Designing a nanobody against a Mesorhizobium DUF2288 protein

The target was a DUF2288 domain-containing protein from Mesorhizobium, possibly a single domain of it. Its binding site spanned helices, strands and loops, mixing acidic side chains with aromatic and aliphatic ones.

Target sequence: MKDGGPEYAQGDRVRLLRLSDEFLSGLPEEDVAELNTLIGREWTVEEWHEELGQLEISNALSQSATIHFAWVPPEWVERIR

Starting nanobody: QVQLVESGGGLVQAGGSLRLSCTASGRTFSIHLVAWFRQAPGKERDRVSAILWSTGRTWYHDSVKGRFTISRDNAKNTVYLQMNSLKPEDTAVYYCAAIGRFSRDSRSEYDYWGQGTQVTVSS

A model of the two together, with the target as the first chain:
Amino acid sequence: MKDGGPEYAQGDRVRLLRLSDEFLSGLPEEDVAELNTLIGREWTVEEWHEELGQLEISNALSQSATIHFAWVPPEWVERIR
Amino acid sequence: QVQLVESGGGLVQAGGSLRLSCTASGRTFSIHLVAWFRQAPGKERDRVSAILWSTGRTWYHDSVKGRFTISRDNAKNTVYLQMNSLKPEDTAVYYCAAIGRFSRDSRSEYDYWGQGTQVTVSS
């Protein structure tokens, strides 16, 4: 897609605005609980999969030493810088 | 966990067609993306097509565009690869693979793979 839209790069910072109920419904309750605390927080772009219109993002702010990785559409995030 | 099973491979003459199927079972609600890969002897495994599980958005490698079509039947948890106008260079073991939408401690990669199905295109 050659639109003039933003191109994401590895290391870019985004704010996760939401995860859909469908996204959460199949995950273990522990993961759902942690992910709900991370909505509204900064995540790091690991890769922009332009051909599929999907972002791969990560967050390591958890005290559990767990790093979360998720595939999300760009409409669920807002670019920070 | 997700299990993937391919079928539909075989021997076909150049110019012919085959339809591969990849049926998913287990925790299929965790699947984000299904892709077809192929690997010819002595070559690396290459992704030839992909489809997003929820939206149906597709991707094709340039070498197969216009000849291959990936599709999904939601009711059957099955992804298809329709291969038309087959060429000898399409000869390979074809694998379906899936990425989960969420993972811990490592990136979501193609973590689920089928056993592979042989496609042989004779000249």

Numbering is sequential along each chain, with no antibody scheme. Every structure and outcome here was computed, with a prediction model scoring each interface in place of an assay.

Initially, the binder's CDR3 ran along target residues Ile67 to Trp71, while CDR2 lay near target Glu51, Leu52 and Gln54. Each design was made from, and compared with, the best so far, called the template. All mutations were in the binder.

Design 1. Leu52→Arg/Arg101→Leu ranked far lower and gave no reliable pose. In the template, CDR2 Leu52 had rested against target Gln54, and CDR3 Arg101 had lain on target Phe23 and hydrogen-bonded to its backbone. Leucine's side chain cannot donate that bond, though either mutation could have caused the decline.

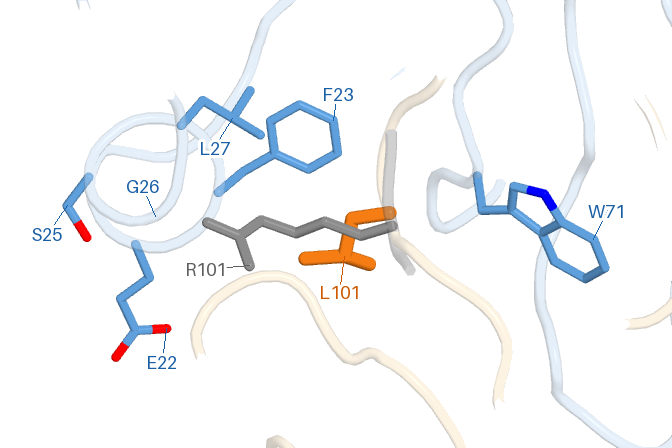
Arg101→Leu near target Phe23, Ser25 and Trp71, with the old side chain gray, the new one orange and target residues blue. Only one of the repeated predictions is pictured each time, with dashes for its possible hydrogen bonds; the text goes by what most predictions agree on, which may be fewer bonds.

Design 2. Leu52→Asp/Thr58→Tyr was inferior by the score, and its placement was uncertain. Binder Thr58 had only grazed target Glu51. Aspartate replaced the leucine beside target Gln54, and its negative charge may have suited this acidic neighborhood poorly.

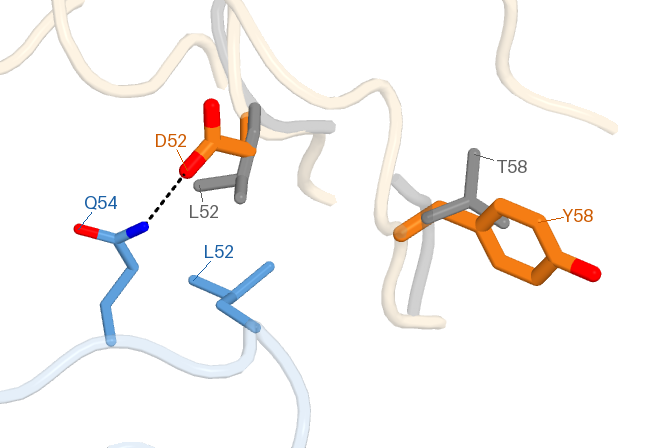
Leu52→Asp/Thr58→Tyr near target Leu52 and Gln54.

Design 3. Leu33→Ile/Asp105→Phe was predicted to be harmful. CDR1 Leu33 had touched target Leu52, and CDR3 Asp105 had hydrogen-bonded with the backbone of target Ile67. Phenylalanine may have been too bulky beside that strand, but no dependable pose emerged to show it.

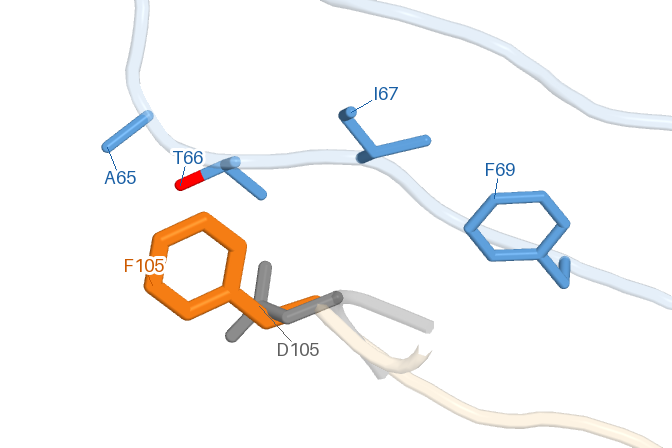
Asp105→Phe near target Ala65, Thr66, Ile67 and Phe69.

Design 4. Leu52→Lys/Arg57→Met/Ser108→Thr ranked much lower and could not be placed with confidence. Binder Leu52 and Arg57 had contacted target Gln54 and Leu52, respectively, while Ser108 in CDR3 had been peripheral. As in design 1, adding positive charge at position 52 brought no evident benefit, despite the acidic surface.

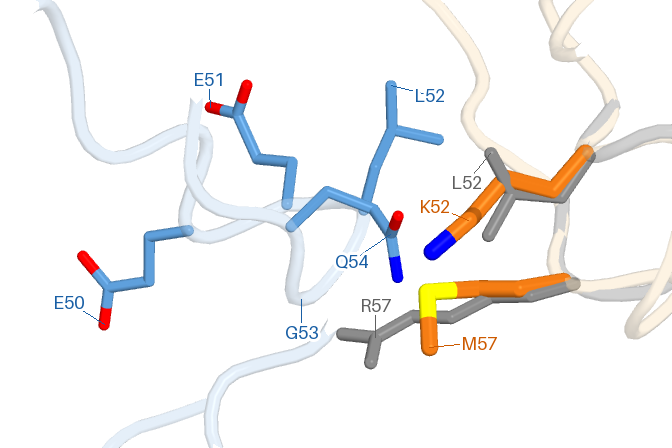
Arg57→Met/Leu52→Lys near target Glu51, Leu52 and Gln54, with the variant laid onto the earlier pose.

Design 5. Phe102→Tyr/Asp105→Asn was far superior by the score and became the template. Like phenylalanine, Tyr102 contacted target Asp31, Leu35 and His68, but it also reached Phe23 and Leu27 and hydrogen-bonded to His68. Binder Asn105 kept the bonds to target Ile67 while shedding a negative charge. Better ring contacts and reduced repulsion could both have contributed.

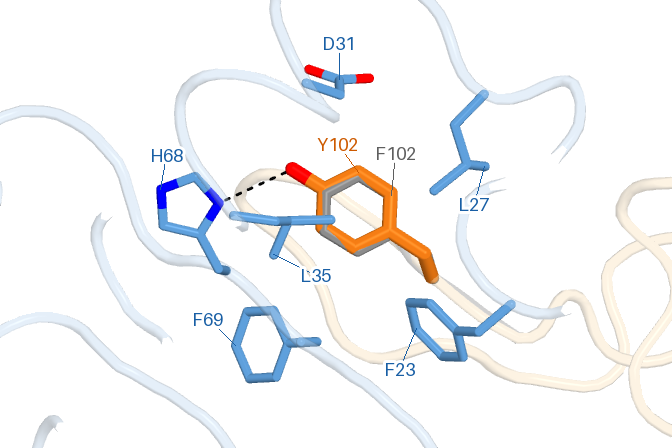
Phe102→Tyr among target Phe23, Leu27, Asp31, Leu35 and His68.

Design 6. His32→Met/Leu52→Ser/Ser108→Trp was expected to be a much weaker binder. Met32 in CDR1 touched target Gln54 and Trp71 but lacked histidine's hydrogen bond to Gln54. Ser52 gave up leucine's packing, and binder Arg101 lost its bond to the target Phe23 backbone. These losses apparently outweighed new contacts from Trp108 to target His49 and Trp71.

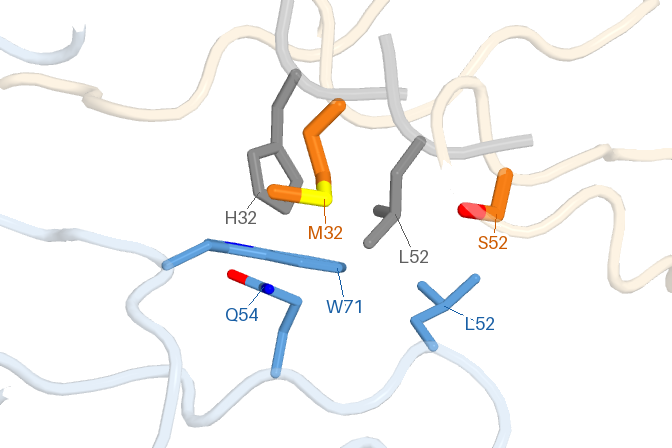
His32→Met/Leu52→Ser near target Leu52, Gln54 and Trp71.

Design 7. Phe29→Ser/Ser103→Lys ranked higher, and both mutations were carried forward. Ser29 in CDR1 only brushed target Gly26, where phenylalanine had packed. Lys103 retained serine's backbone pairing with target Phe69 and formed no salt bridge, though its charge may have complemented the acidic target from a distance. Elsewhere, binder His32 regained packing against target Gln54, and Ser108 gained a hydrogen bond to target Trp71.

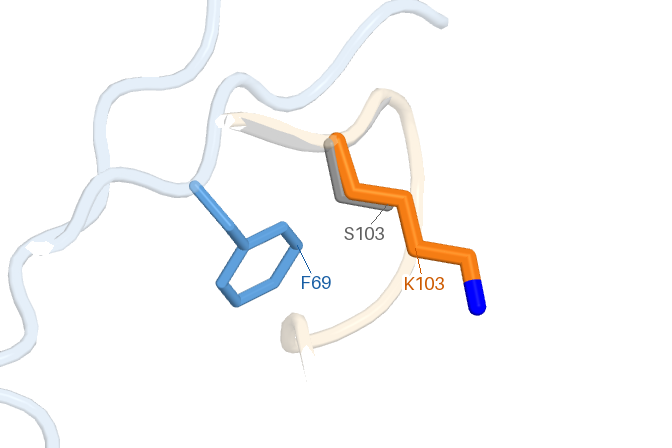
Ser103→Lys beside target Phe69.

Design 8. Arg57→Ile/Asn105→Ala/Ser108→Arg was predicted to be helpful and became the next template. Arg108 lay against target Glu46, Glu56 and Phe69 and formed salt bridges with Glu47 and Glu56, while neighboring binder Arg107 lost its bridge to Glu47. Ala105 kept the backbone pairing with target Ile67 and now touched Phe69. Ile57 stayed against target Leu52, without arginine's hydrogen bond. In the framework, binder Arg47 switched from target Glu51 to Glu47, and Lys65 took up Glu51. The salt bridges offered a plausible explanation, but no mutation was tested alone.

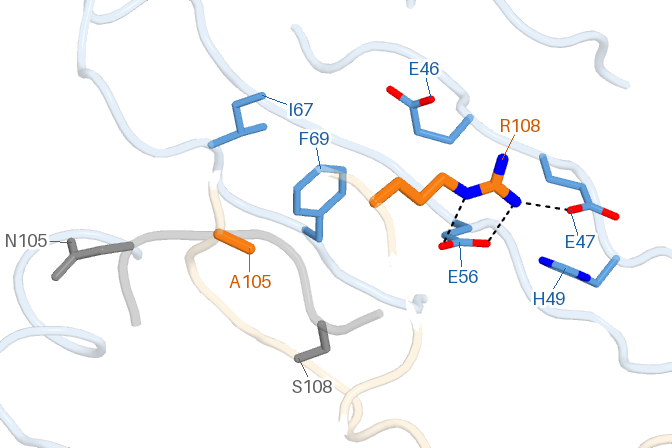
Ser108→Arg/Asn105→Ala near target Glu46, Glu47, Glu56, Ile67 and Phe69, with the old binder laid onto the new pose.

Design 9. Ile99→Gln/Lys103→Leu ranked below the template. Gln99 in CDR3 kept isoleucine's contact with target Trp71 and added a hydrogen bond, and Leu103 still paired with the target Phe69 backbone. However, binder Arg47 lost its bridge to target Glu47, and Ala105 its contact with Phe69. These losses, or the missing lysine charge, may have cancelled any gain.

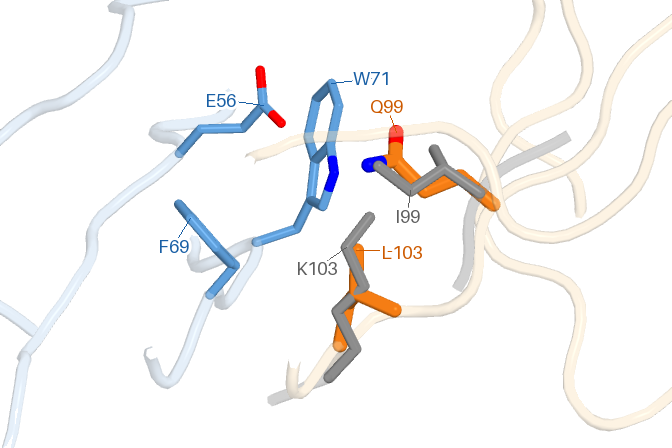
Lys103→Leu/Ile99→Gln near target Glu56, Phe69 and Trp71.

Design 10. Tyr102→Gly/Ser106→Thr/Arg108→His was far inferior by the score. Glycine left the space among target Phe23, Leu27, Leu35 and His68 largely empty. His108 hydrogen-bonded to target Glu56 but, being shorter and mostly neutral, reproduced none of arginine's salt bridges. Thr106, like serine, hardly met the target, so the other mutations were the likelier causes.

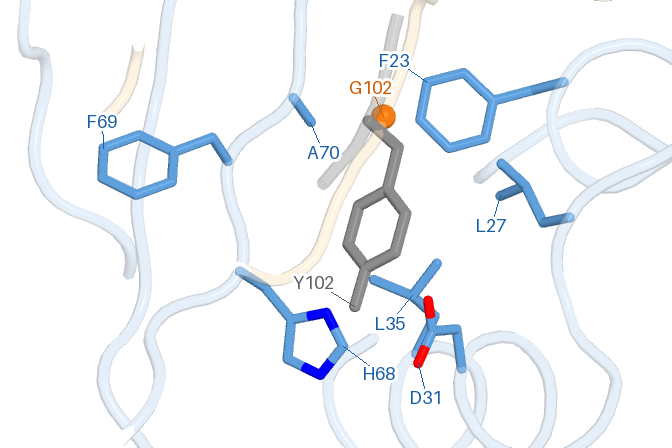
Tyr102→Gly among target Phe23, Leu27, Asp31, Leu35 and His68.

Design 11. Tyr102→Phe/Arg108→Ser ranked far lower, with no trustworthy binding geometry. Restoring these starting residues removed tyrosine's hydroxyl, a likely partner for target His68, along with the charge that had paired with target Glu47 and Glu56. Their separate costs remained unknown.

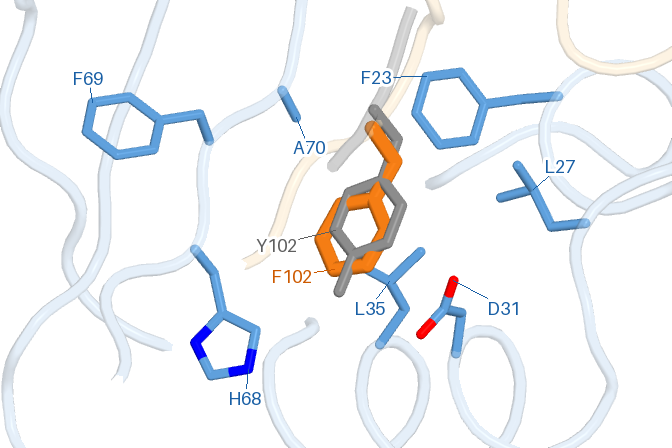
Tyr102→Phe near target Phe23, Leu27, Leu35 and His68.

Design 12. Arg101→Gly/Ala105→Val was predicted to be very harmful. Gly101 preserved the backbone pairing with target Trp71 but lost arginine's packing on Phe23 and its bonds to the Phe23 and Ser25 backbones. Binder Ile99 also lost contact with target Trp71. Val105 made the same contacts as alanine, which pointed toward the missing arginine side chain.

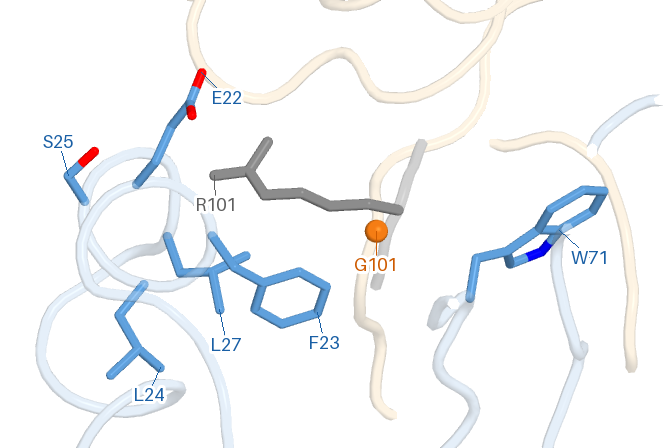
Arg101→Gly near target Phe23, Ser25 and Trp71.

Design 13. With Arg108→Asn/Tyr110→Ile, the model expected a much weaker binder. Neither new residue held a lasting contact with the target. Binder Tyr110 had merely skimmed target Trp71, so the larger loss was probably at position 108, where short, neutral asparagine could not replace arginine's bridges to target Glu47 and Glu56.

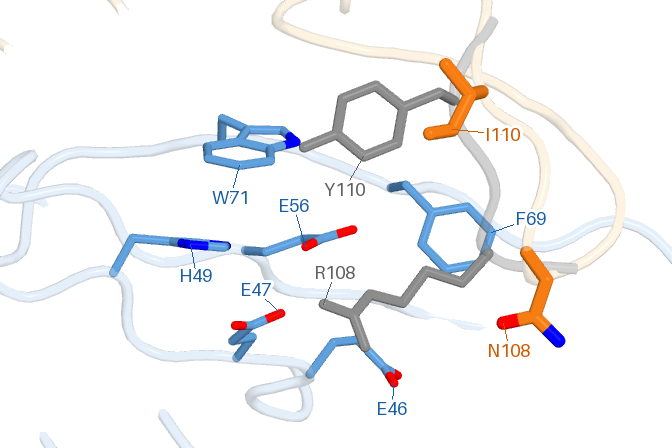
Arg108→Asn/Tyr110→Ile near target Glu47, Glu56, Phe69 and Trp71.

Design 14. Thr58→Leu/Trp59→Lys/Ser106→Trp ranked far below the template. Position 58 remained marginal, Lys59 touched target Glu51 and Leu52 as tryptophan had, and Trp106 gained contact with target Ala65 and Thr66. Binder Leu52 lost contact with target Leu52. Lysine may have covered this patch less well than a broad ring, but the contacts hardly explained so large a drop.

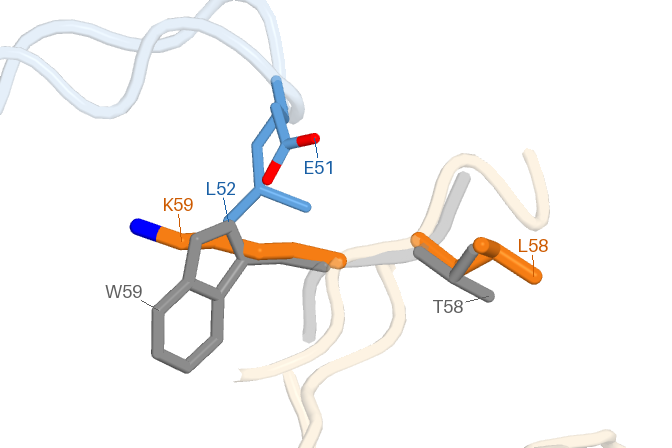
Trp59→Lys/Thr58→Leu beside target Glu51 and Leu52.

Design 15. Tyr102→His/Lys103→Met was inferior by the score. His102 kept most of tyrosine's contacts, including the hydrogen bond to target His68, but no longer packed against that residue. Met103 retained the backbone pairing with target Phe69, while binder Arg47 lost its bridge to target Glu47. A smaller ring and, as in design 9, a lost positive charge were both possible causes.

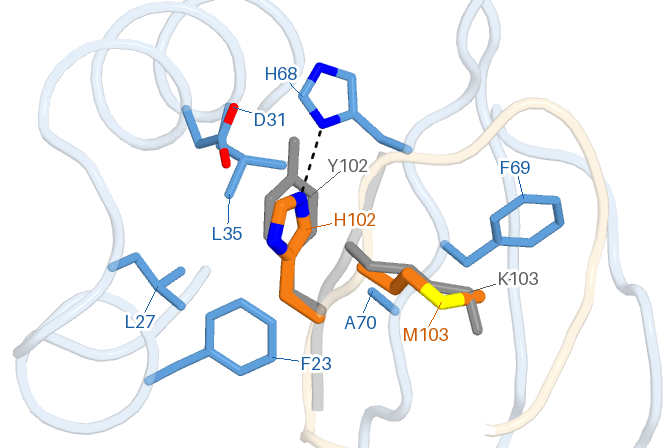
Tyr102→His/Lys103→Met near target Phe23, Leu27, His68 and Phe69.

Design 16. Tyr102→Lys/Arg108→Tyr ranked much lower, and the model settled on no convincing pose. The swap put a charge where a ring had met target Phe23, Leu27 and Leu35, and a neutral ring where arginine had bridged target Glu47 and Glu56. Both were probably mismatches.

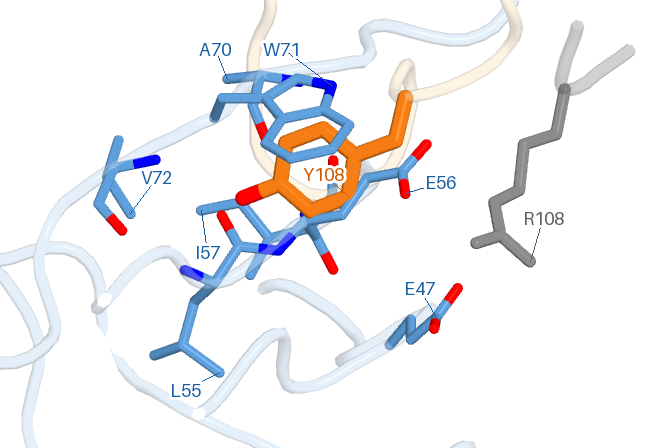
Arg108→Tyr near target Glu47, Glu56 and Trp71, with the variant laid onto the earlier pose.

Design 17. Leu52→Asn/Ala105→Leu was predicted to do considerable harm, and its pose was unreliable. Binder Leu52 had nestled against target Leu52 and Gln54, and Ala105 against target Ile67 and Phe69. Polar asparagine may have suited the first patch poorly, and leucine may have crowded the second.

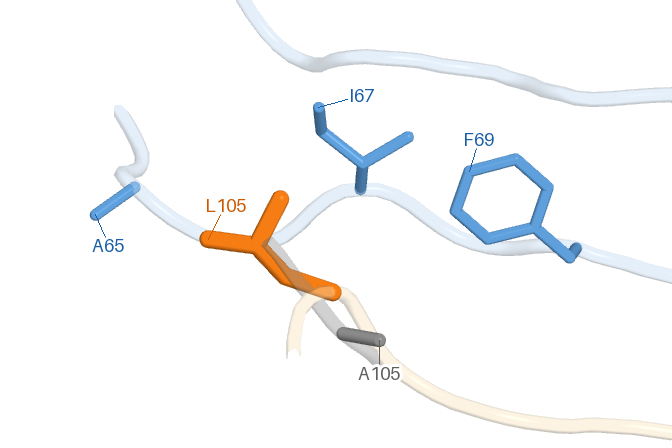
Ala105→Leu near target Ala65, Ile67 and Phe69.

Design 8 was the best overall, ranking far above the start with a confidently predicted interface. It carried Phe29→Ser/Arg57→Ile/Phe102→Tyr/Ser103→Lys/Asp105→Ala/Ser108→Arg.

Final nanobody: QVQLVESGGGLVQAGGSLRLSCTASGRTSSIHLVAWFRQAPGKERDRVSAILWSTGITWYHDSVKGRFTISRDNAKNTVYLQMNSLKPEDTAVYYCAAIGRYKRASRREYDYWGQGTQVTVSS

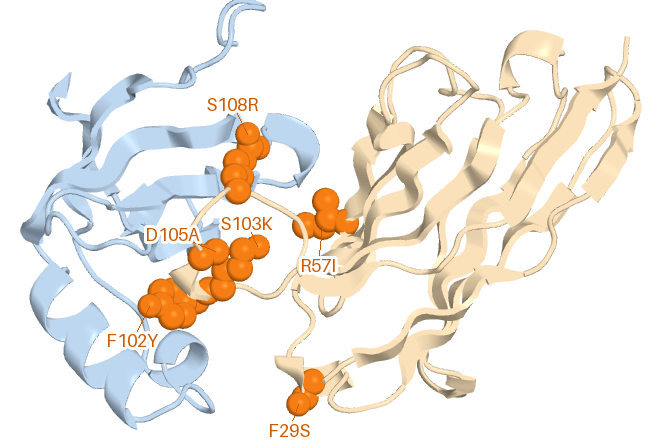
The whole final complex, with the target pale blue, the binder pale orange and side chains that differ from the start as orange spheres.

Because mutations always came in groups, the preferences at single positions remained inferences. The predictions favored a CDR3 whose backbone paired with target Ile67, Phe69 and Trp71 through binder positions 105, 103 and 101. On that support, they favored Arg101 reaching the backbone of target Phe23 and Ser25, Tyr102 filling the space around target Phe23, Leu27, Leu35 and His68, and Arg108 bridging target Glu47 and Glu56. Lysine was preferred at binder position 103, and a small, uncharged residue at 105. In CDR2, nonpolar Leu52, Ile57 and Trp59 covered target Leu52.

The predictions disfavored designs with polar or charged residues at binder position 52, large hydrophobic ones at 105, or replacements for Arg101, Tyr102 and Arg108. Overall, they favored positive charge where it could reach the target's glutamates, with nonpolar packing preserved around its leucines and aromatic rings.